# Designing a minibinder against a dTTP/UTP pyrophosphatase

The target was a dTTP/UTP pyrophosphatase from Chrysiogenaceae.

Target sequence: MSLVLASASPRRSELLRTFGIPFVIRPPHVDECLDESDPMQLVTRLGEMKARAVVLPADQWIIAADTIVTIDDIILGKPRDREENRQMLQMLSGRAHRVYGGIALLNAPLNQIFLHAVCTSVRFRKLTTAMVDNYVASADGLDKAGGYGIQGSGAVLVESIDGCYDNVVGLSRSHLYQMMAAQGFFEGKAEA

Starting binder, 84 residues: MEREWERARRLARRKGAFRESRNGRAVYLAAPDEETELDLIAWAKREGDRVRANVRVLFDGELLREEEATYEPDERAAIEELLR

Predicted complex (target, then binder):
Amino acid sequence: MSLVLASASPRRSELLRTFGIPFVIRPPHVDECLDESDPMQLVTRLGEMKARAVVLPADQWIIAADTIVTIDDIILGKPRDREENRQMLQMLSGRAHRVYGGIALLNAPLNQIFLHAVCTSVRFRKLTTAMVDNYVASADGLDKAGGYGIQGSGAVLVESIDGCYDNVVGLSRSHLYQMMAAQGFFEGKAEA
Amino acid sequence: MEREWERARRLARRKGAFRESRNGRAVYLAAPDEETELDLIAWAKREGDRVRANVRVLFDGELLREEEATYEPDERAAIEELLR
Repeated sequence: MSLVLASASPRRSELLRTFGIPFVIRPPHVDECLDESDPMQLVTRLGEMKARAVVLPADQWIIAADTIVTIDDIILGKPRDREENRQMLQMLSGRAHRVYGGIALLNAPLNQIFLHAVCTSVRFRKLTTAMVDNYVASADGLDKAGGYGIQGSGAVLVESIDGCYDNVVGLSRSHLYQMMAAQGFFEGKAEA
Repeated sequence: MEREWERARRLARRKGAFRESRNGRAVYLAAPDEETELDLIAWAKREGDRVRANVRVLFDGELLREEEATYEPDERAAIEELLR
């Protein structure tokens, strides 16, 4: 069995590696400009698009994911620059927001795709100007939806979460495991 | 309160102040003011042929004023109108 992770995210590859199944990384190149107002539908569609963008001629399973952050029904992407990163943190400060993660599992030989979306609520602390400035200066958030990451230096921004932590990191292992188990990836314990 | 609203108007008029949502259906602006500890958070999003706009002014993280209304396009003009 051959497994591909269609993502350039080091966080997603680190999470997937914990499953102990060998895989290769093949970053997708897709136009992520979709006119979709429903965040669940948007993240699901982007996950599917990414999976289909890396199909190989060989027999393979492909995992792809997408992450979006919403507040006030506004969908935040990756900040374009440090000033936008600062603006995103100000919008999130002292409030709860939603993180949506889309997961795609594609059986490439059969052209059979399985899709799942996960929603996690995240509450930020009220951020001081110093907290915002220090975090933005670190550049840790520039490659992340919503302008922050919950791991590392971004952990101090978060007061609490309700839902899946891995989803906030970038790939829900709990939900991905169930999707893969349904396809027989962990056979030997199929009744469990 | 009128002083805070006047400052919000100035921030909203700055060139390049607004950012677009990932899906292109909304604009937003969030700007702190260290001198007064006032924060401006504003957004506008399309809802059919209309635009719904919201402006919040906070002091030390606490909501001082929030206004919301629906206008004709476009999103930036709706925020500016709401601030008048």

Every structure and every effect on binding described here was computed, and none was measured in an experiment.

## The binder's first strand and the target's helix

Round 1 tried Y28Q, and predicted affinity fell sharply. In the starting design, the first parent, Y28 reached from the binder's first strand to the target's I74, L76 and M91 and hydrogen-bonded to E84. With glutamine, the binder could not be placed reliably. Glutamine can still form hydrogen bonds, so the ring's broad nonpolar surface was probably the greater loss.

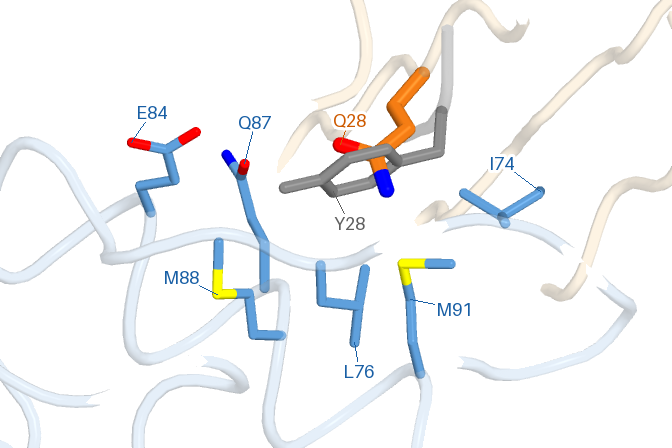
Y28Q near the target's I74, L76, E84 and M91, with the old side chain in gray, the new one in orange and target residues in blue. The close-ups each come from a single predicted structure, whose polar contacts are dashed; the description keeps to bonds found in a majority of the models.

With Y28L+I41T in round 2, the modelled interaction got much weaker. L28 kept no consistent hold on the target, while T41, on the second strand, settled against the target's I74 and M91. The binder shifted, and lost links included the backbone hydrogen bonds from its A17 to Q87 and its R22 to I75. Hydrophobicity alone seemed insufficient at 28, although the edits were not separated.

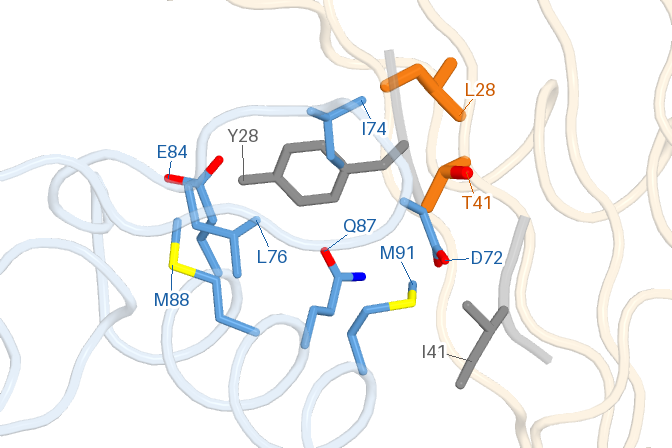
Y28L+I41T among the target's I74, L76, Q87 and M91.

The round 3 variant, S21D+L29N, was expected to be a far weaker binder, and its placement was uncertain. In the parent, the loop residue S21 had only brushed the target's I74 and I75, and L29 had grazed Q87. Such faint contacts did not explain the result. A new charge beside the isoleucines, or asparagine's poor fit to strands, may have contributed.

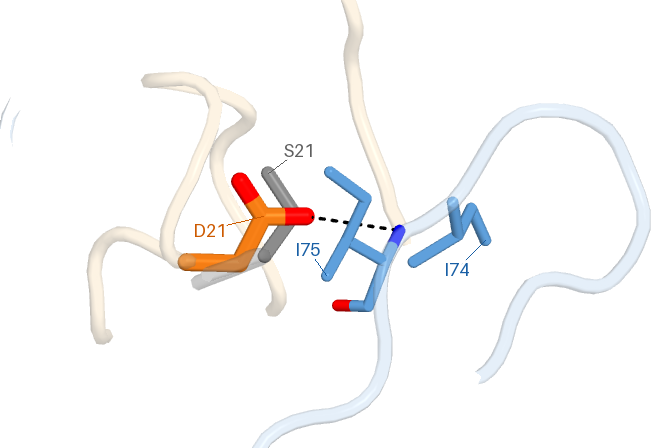
S21D beside the target's I74 and I75.

Round 4 introduced Y28W+P32M, and predicted affinity rose. W28 gave up the hydrogen bond to the target's E84 but kept I74, L76 and M91 and added Q87 and M88. M32 lay against Q90, as proline had, and the binder's R19 gained a hydrogen bond to Q87. The larger ring plausibly filled the space between the target's strand and helix better, though M32 may also have helped. This design became the parent.

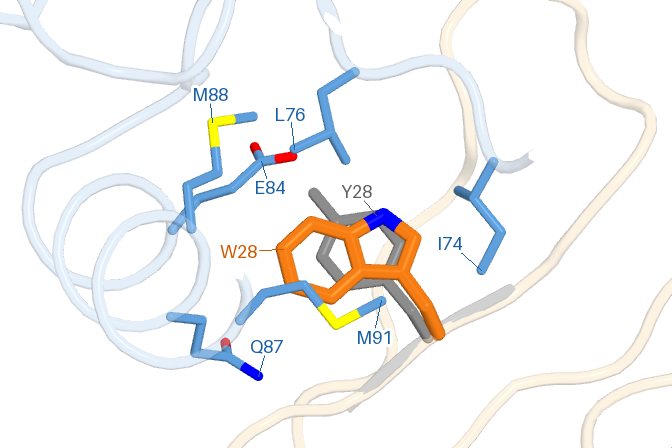
Y28W among the target's I74, L76, Q87, M88 and M91.

## Polar contacts around the target's strand

K45R, in round 5, was predicted to bind much more weakly. From the second strand, K45 had hydrogen-bonded to the backbone of the target's D72 and rested along D73 and I74. Arginine only skimmed D73. Since the positive charge was preserved, lysine's particular reach and compact tip probably mattered here.

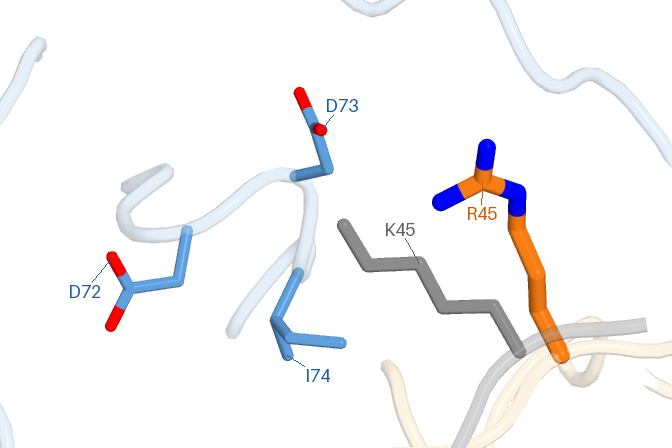
K45R beside the target's D72, D73 and I74.

Round 6 paired R19V+S21T, and the modelled interaction got weaker. In the binder's loop, R19 had formed a salt bridge with the target's D81 and a hydrogen bond with Q87. Valine could make neither and kept only the contact with E84, while T21 remained marginal. The binder's R22 also lost its bonds to D66 and the T67 backbone, suggesting that the disturbance spread along the loop.

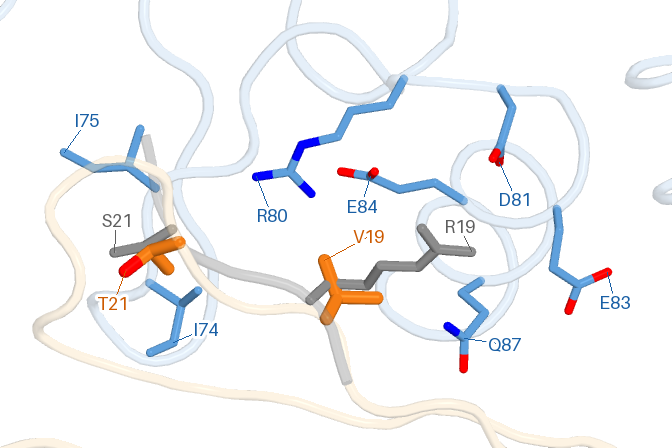
R19V+S21T near the target's I74, I75, D81, E84 and Q87.

Predicted affinity fell steeply with R25H+A26W in round 7. The loop residue R25 had paired with the target's D35 and leaned on S37, whereas histidine, shorter and mostly uncharged, hardly reached D35. At the start of the first strand, W26 added I75 to alanine's contact with I74, but R22 again lost its salt bridge to D66. Lost charge, crowding or both could have been responsible.

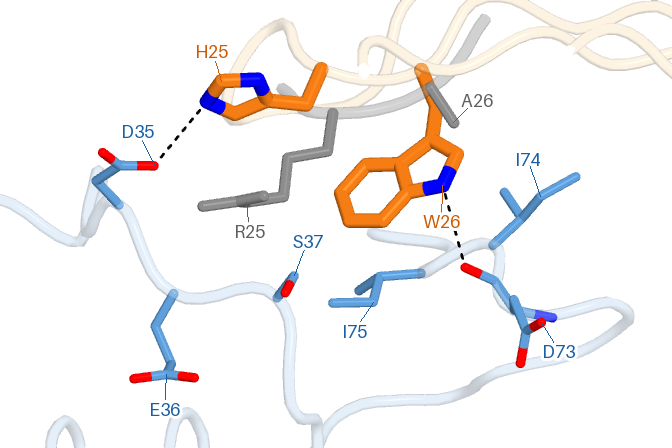
A26W+R25H near the target's D35, S37, I74 and I75.

## The rim near the target's R80 and Q87

Round 8 tested E20H+L29Q, and predicted affinity was essentially unchanged, so the parent stayed. The binder's loop lost the salt bridge from E20 to the target's R80, and Q29 grazed Q87 just as leucine had. That bridge seemed dispensable, as ion pairs often are when water competes for both charges.

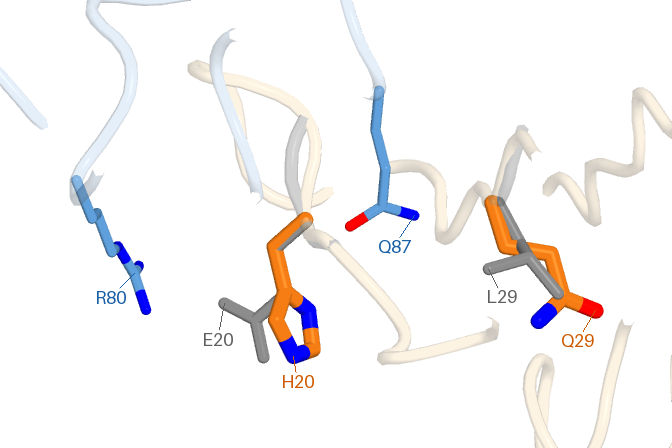
E20H+L29Q near the target's R80 and Q87.

A17T, in round 9, left the modelled interaction about as strong as before and was not kept. This loop position hydrogen-bonded to the target's Q87 through its backbone, which threonine could do as readily as alanine.

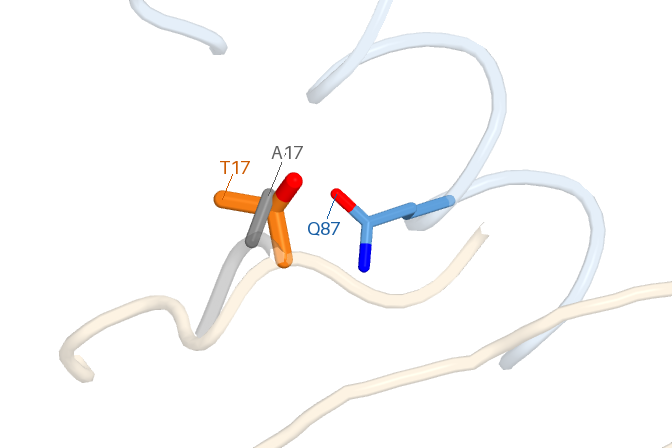
A17T beside the target's Q87.

In round 10, L29A was predicted to bind about as tightly as the parent, which was retained. Alanine made only glancing contact with the target's Q87 and M91. Despite sitting next to W28, the leucine apparently contributed little, consistent with the way neighboring side chains point to opposite faces of a strand.

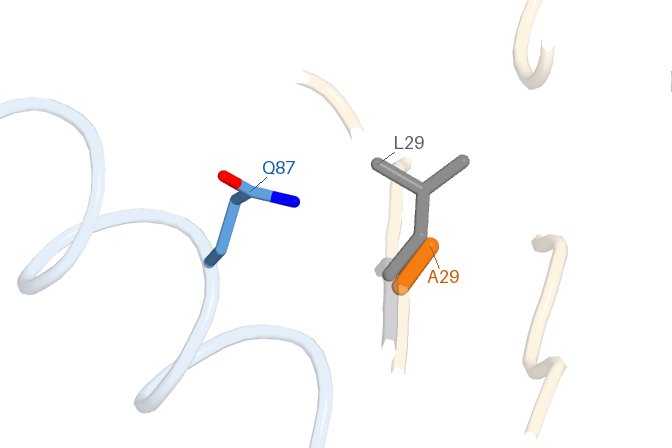
L29A beside the target's Q87.

## The binder's loop and central strands

Round 11 combined S21Y+I41L, which was expected to be a much weaker binder. No dependable complex emerged. In the parent, S21 had sat lightly by the target's I74 and I75, and I41 had lain against M91. Tyrosine may have crowded the loop, or leucine's different branching may have suited the strand less well, but the contacts could not settle this.

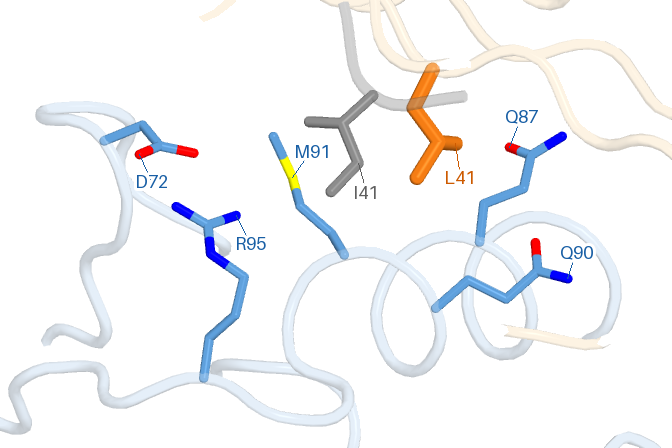
I41L near the target's Q87, Q90 and M91.

After R25L+K45N in round 12, predicted affinity fell. L25 still touched the target's D35 and S37 but could not form a salt bridge. N45 lost the hydrogen bond to the D72 backbone and, like arginine earlier, only skimmed D73. The binder's A30 also came away from Q90 and M91. Each edit removed a positive charge facing acidic residues, so either could have been costly.

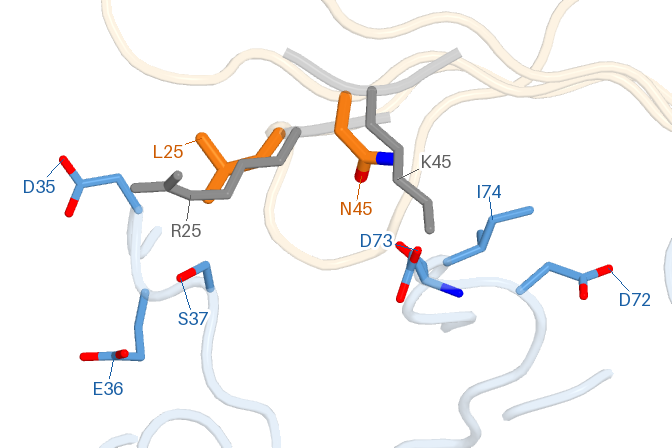
R25L+K45N near the target's D35, S37, D72 and D73.

R25Y+W28L, in round 13, was predicted to bind far more weakly, and no trustworthy arrangement was found. The edits removed both the arginine that paired with the target's D35 and the ring that spanned I74 to M91. The result echoed the earlier leucine at 28, though that edit was again not tested alone.

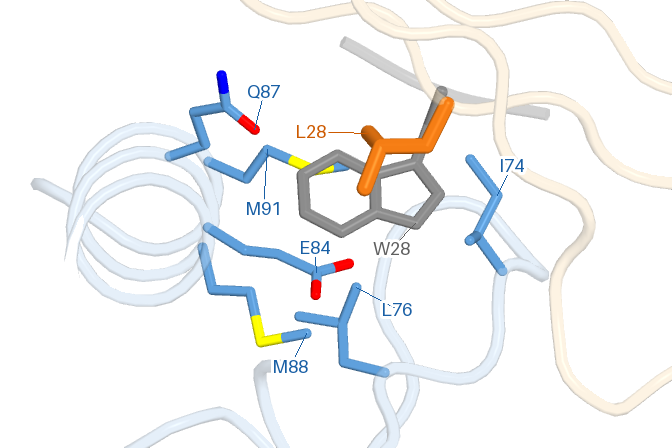
W28L among the target's I74, L76, M88 and M91.

## The flank facing the target's R95 and K126

Round 14 made the single edit L58Y, and the modelled interaction got stronger. On the third strand, L58 had made no lasting contact, while tyrosine just reached the target's R95. An aromatic ring can pair favorably with arginine, but so light a touch explained the gain only partly. Y58 was carried forward in the new parent.

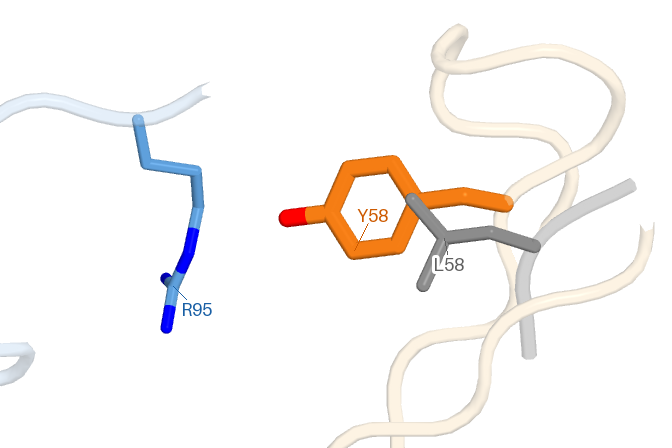
L58Y beside the target's R95.

With E37G in round 15, predicted affinity held roughly level, and the edit was dropped. Neither glutamate nor glycine at this second-strand position engaged the target, which fitted the lack of effect.

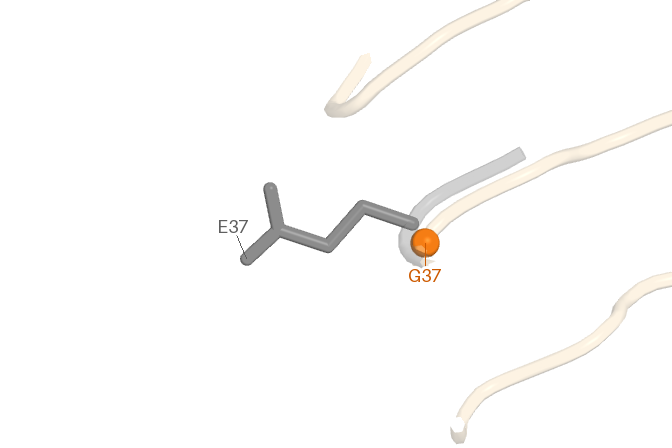
E37G, with no target residue close enough to be drawn.

Round 16 tried W28G+D39R, and predicted affinity fell a long way, leaving the binder's position unresolved. Glycine removed the whole side chain that had lain between the target's strand and helix. On the second strand, D39 had formed a salt bridge with the target's K126, which arginine would tend to repel. Earlier results made the missing ring a likely cause, but the charge reversal could have added to it.

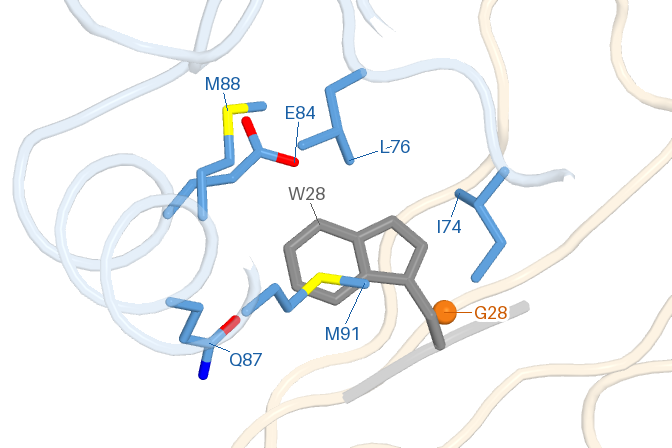
W28G among the target's I74, L76, Q87, M88 and M91.

The round 17 design, D39Q+I41T, was predicted to bind more tightly and replaced the parent. Q39 traded the salt bridge with the target's K126 for hydrogen bonds to the backbone of Q90 and S93, near the end of the helix, while T41 kept the contact with M91. Elsewhere, the binder's Y58 now lay against R95 and hydrogen-bonded to it, and K45 gained a salt bridge with D73. This flank seemed to seat better, though neither edit could be credited alone. I41T had also appeared in round 2, which suggests that the large loss there owed more to Y28L.

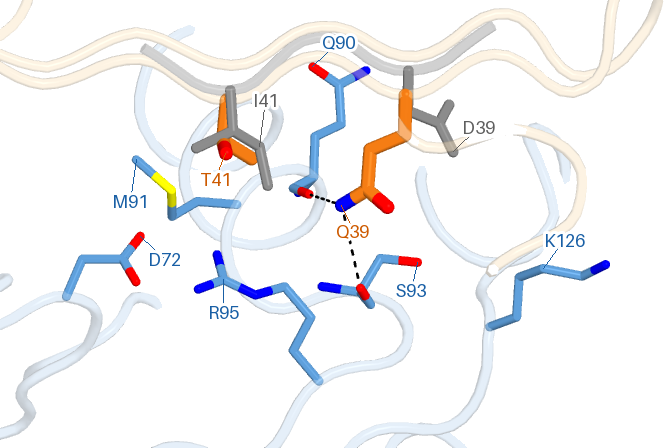
I41T+D39Q near the target's Q90, M91, S93, R95 and K126.

## The whole interface

The best design overall came from round 17 and carried Y28W+P32M+D39Q+I41T+L58Y. Its interface was modelled with confidence, and it was expected to be a much stronger binder than the starting design.

Final sequence: MEREWERARRLARRKGAFRESRNGRAVWLAAMDEETELQLTAWAKREGDRVRANVRVYFDGELLREEEATYEPDERAAIEELLR

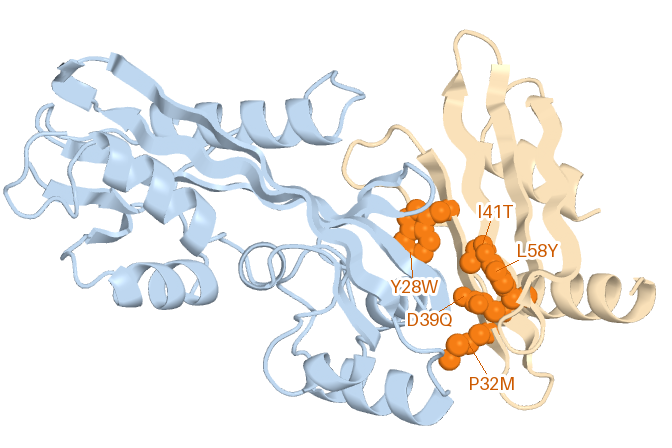
The final complex, with the target in pale blue, the binder in pale orange and side chains that differ from the start as orange spheres.

Above all, the predictions favored a large aromatic side chain at binder position 28, facing the target's I74, L76, Q87, M88 and M91. Tyrosine served, and tryptophan, introduced together with M32, was in the best designs. Every variant with glutamine, leucine or glycine there lost heavily. The binder's A26, A30, T41 and W43 extended the contact over the target's I74 and M91.

Around that center, the predictions favored positive side chains facing the target's acidic residues. Position 45 called specifically for lysine, next to D72 and D73. Arginine at 25 paired with D35, and arginine at 19 lay along E84 and Q87, though both were replaced only alongside other edits. The binder's R22, which bridged to E32 and D66 and bonded to the T67 and I75 backbone, was never edited, so its importance was inferred from contacts alone.

On the flank, the predictions favored tyrosine at 58 against the target's R95, and glutamine at 39 together with threonine at 41 near the end of the helix. Binder positions 17, 20 and 37 tolerated the edits tried, and 29 accepted alanine or glutamine. The changes to avoid were shrinking the side chain at 28 and replacing K45. With less certainty, the predictions also argued against removing R19 or R25, enlarging S21 or A26, and putting a positive charge at 39.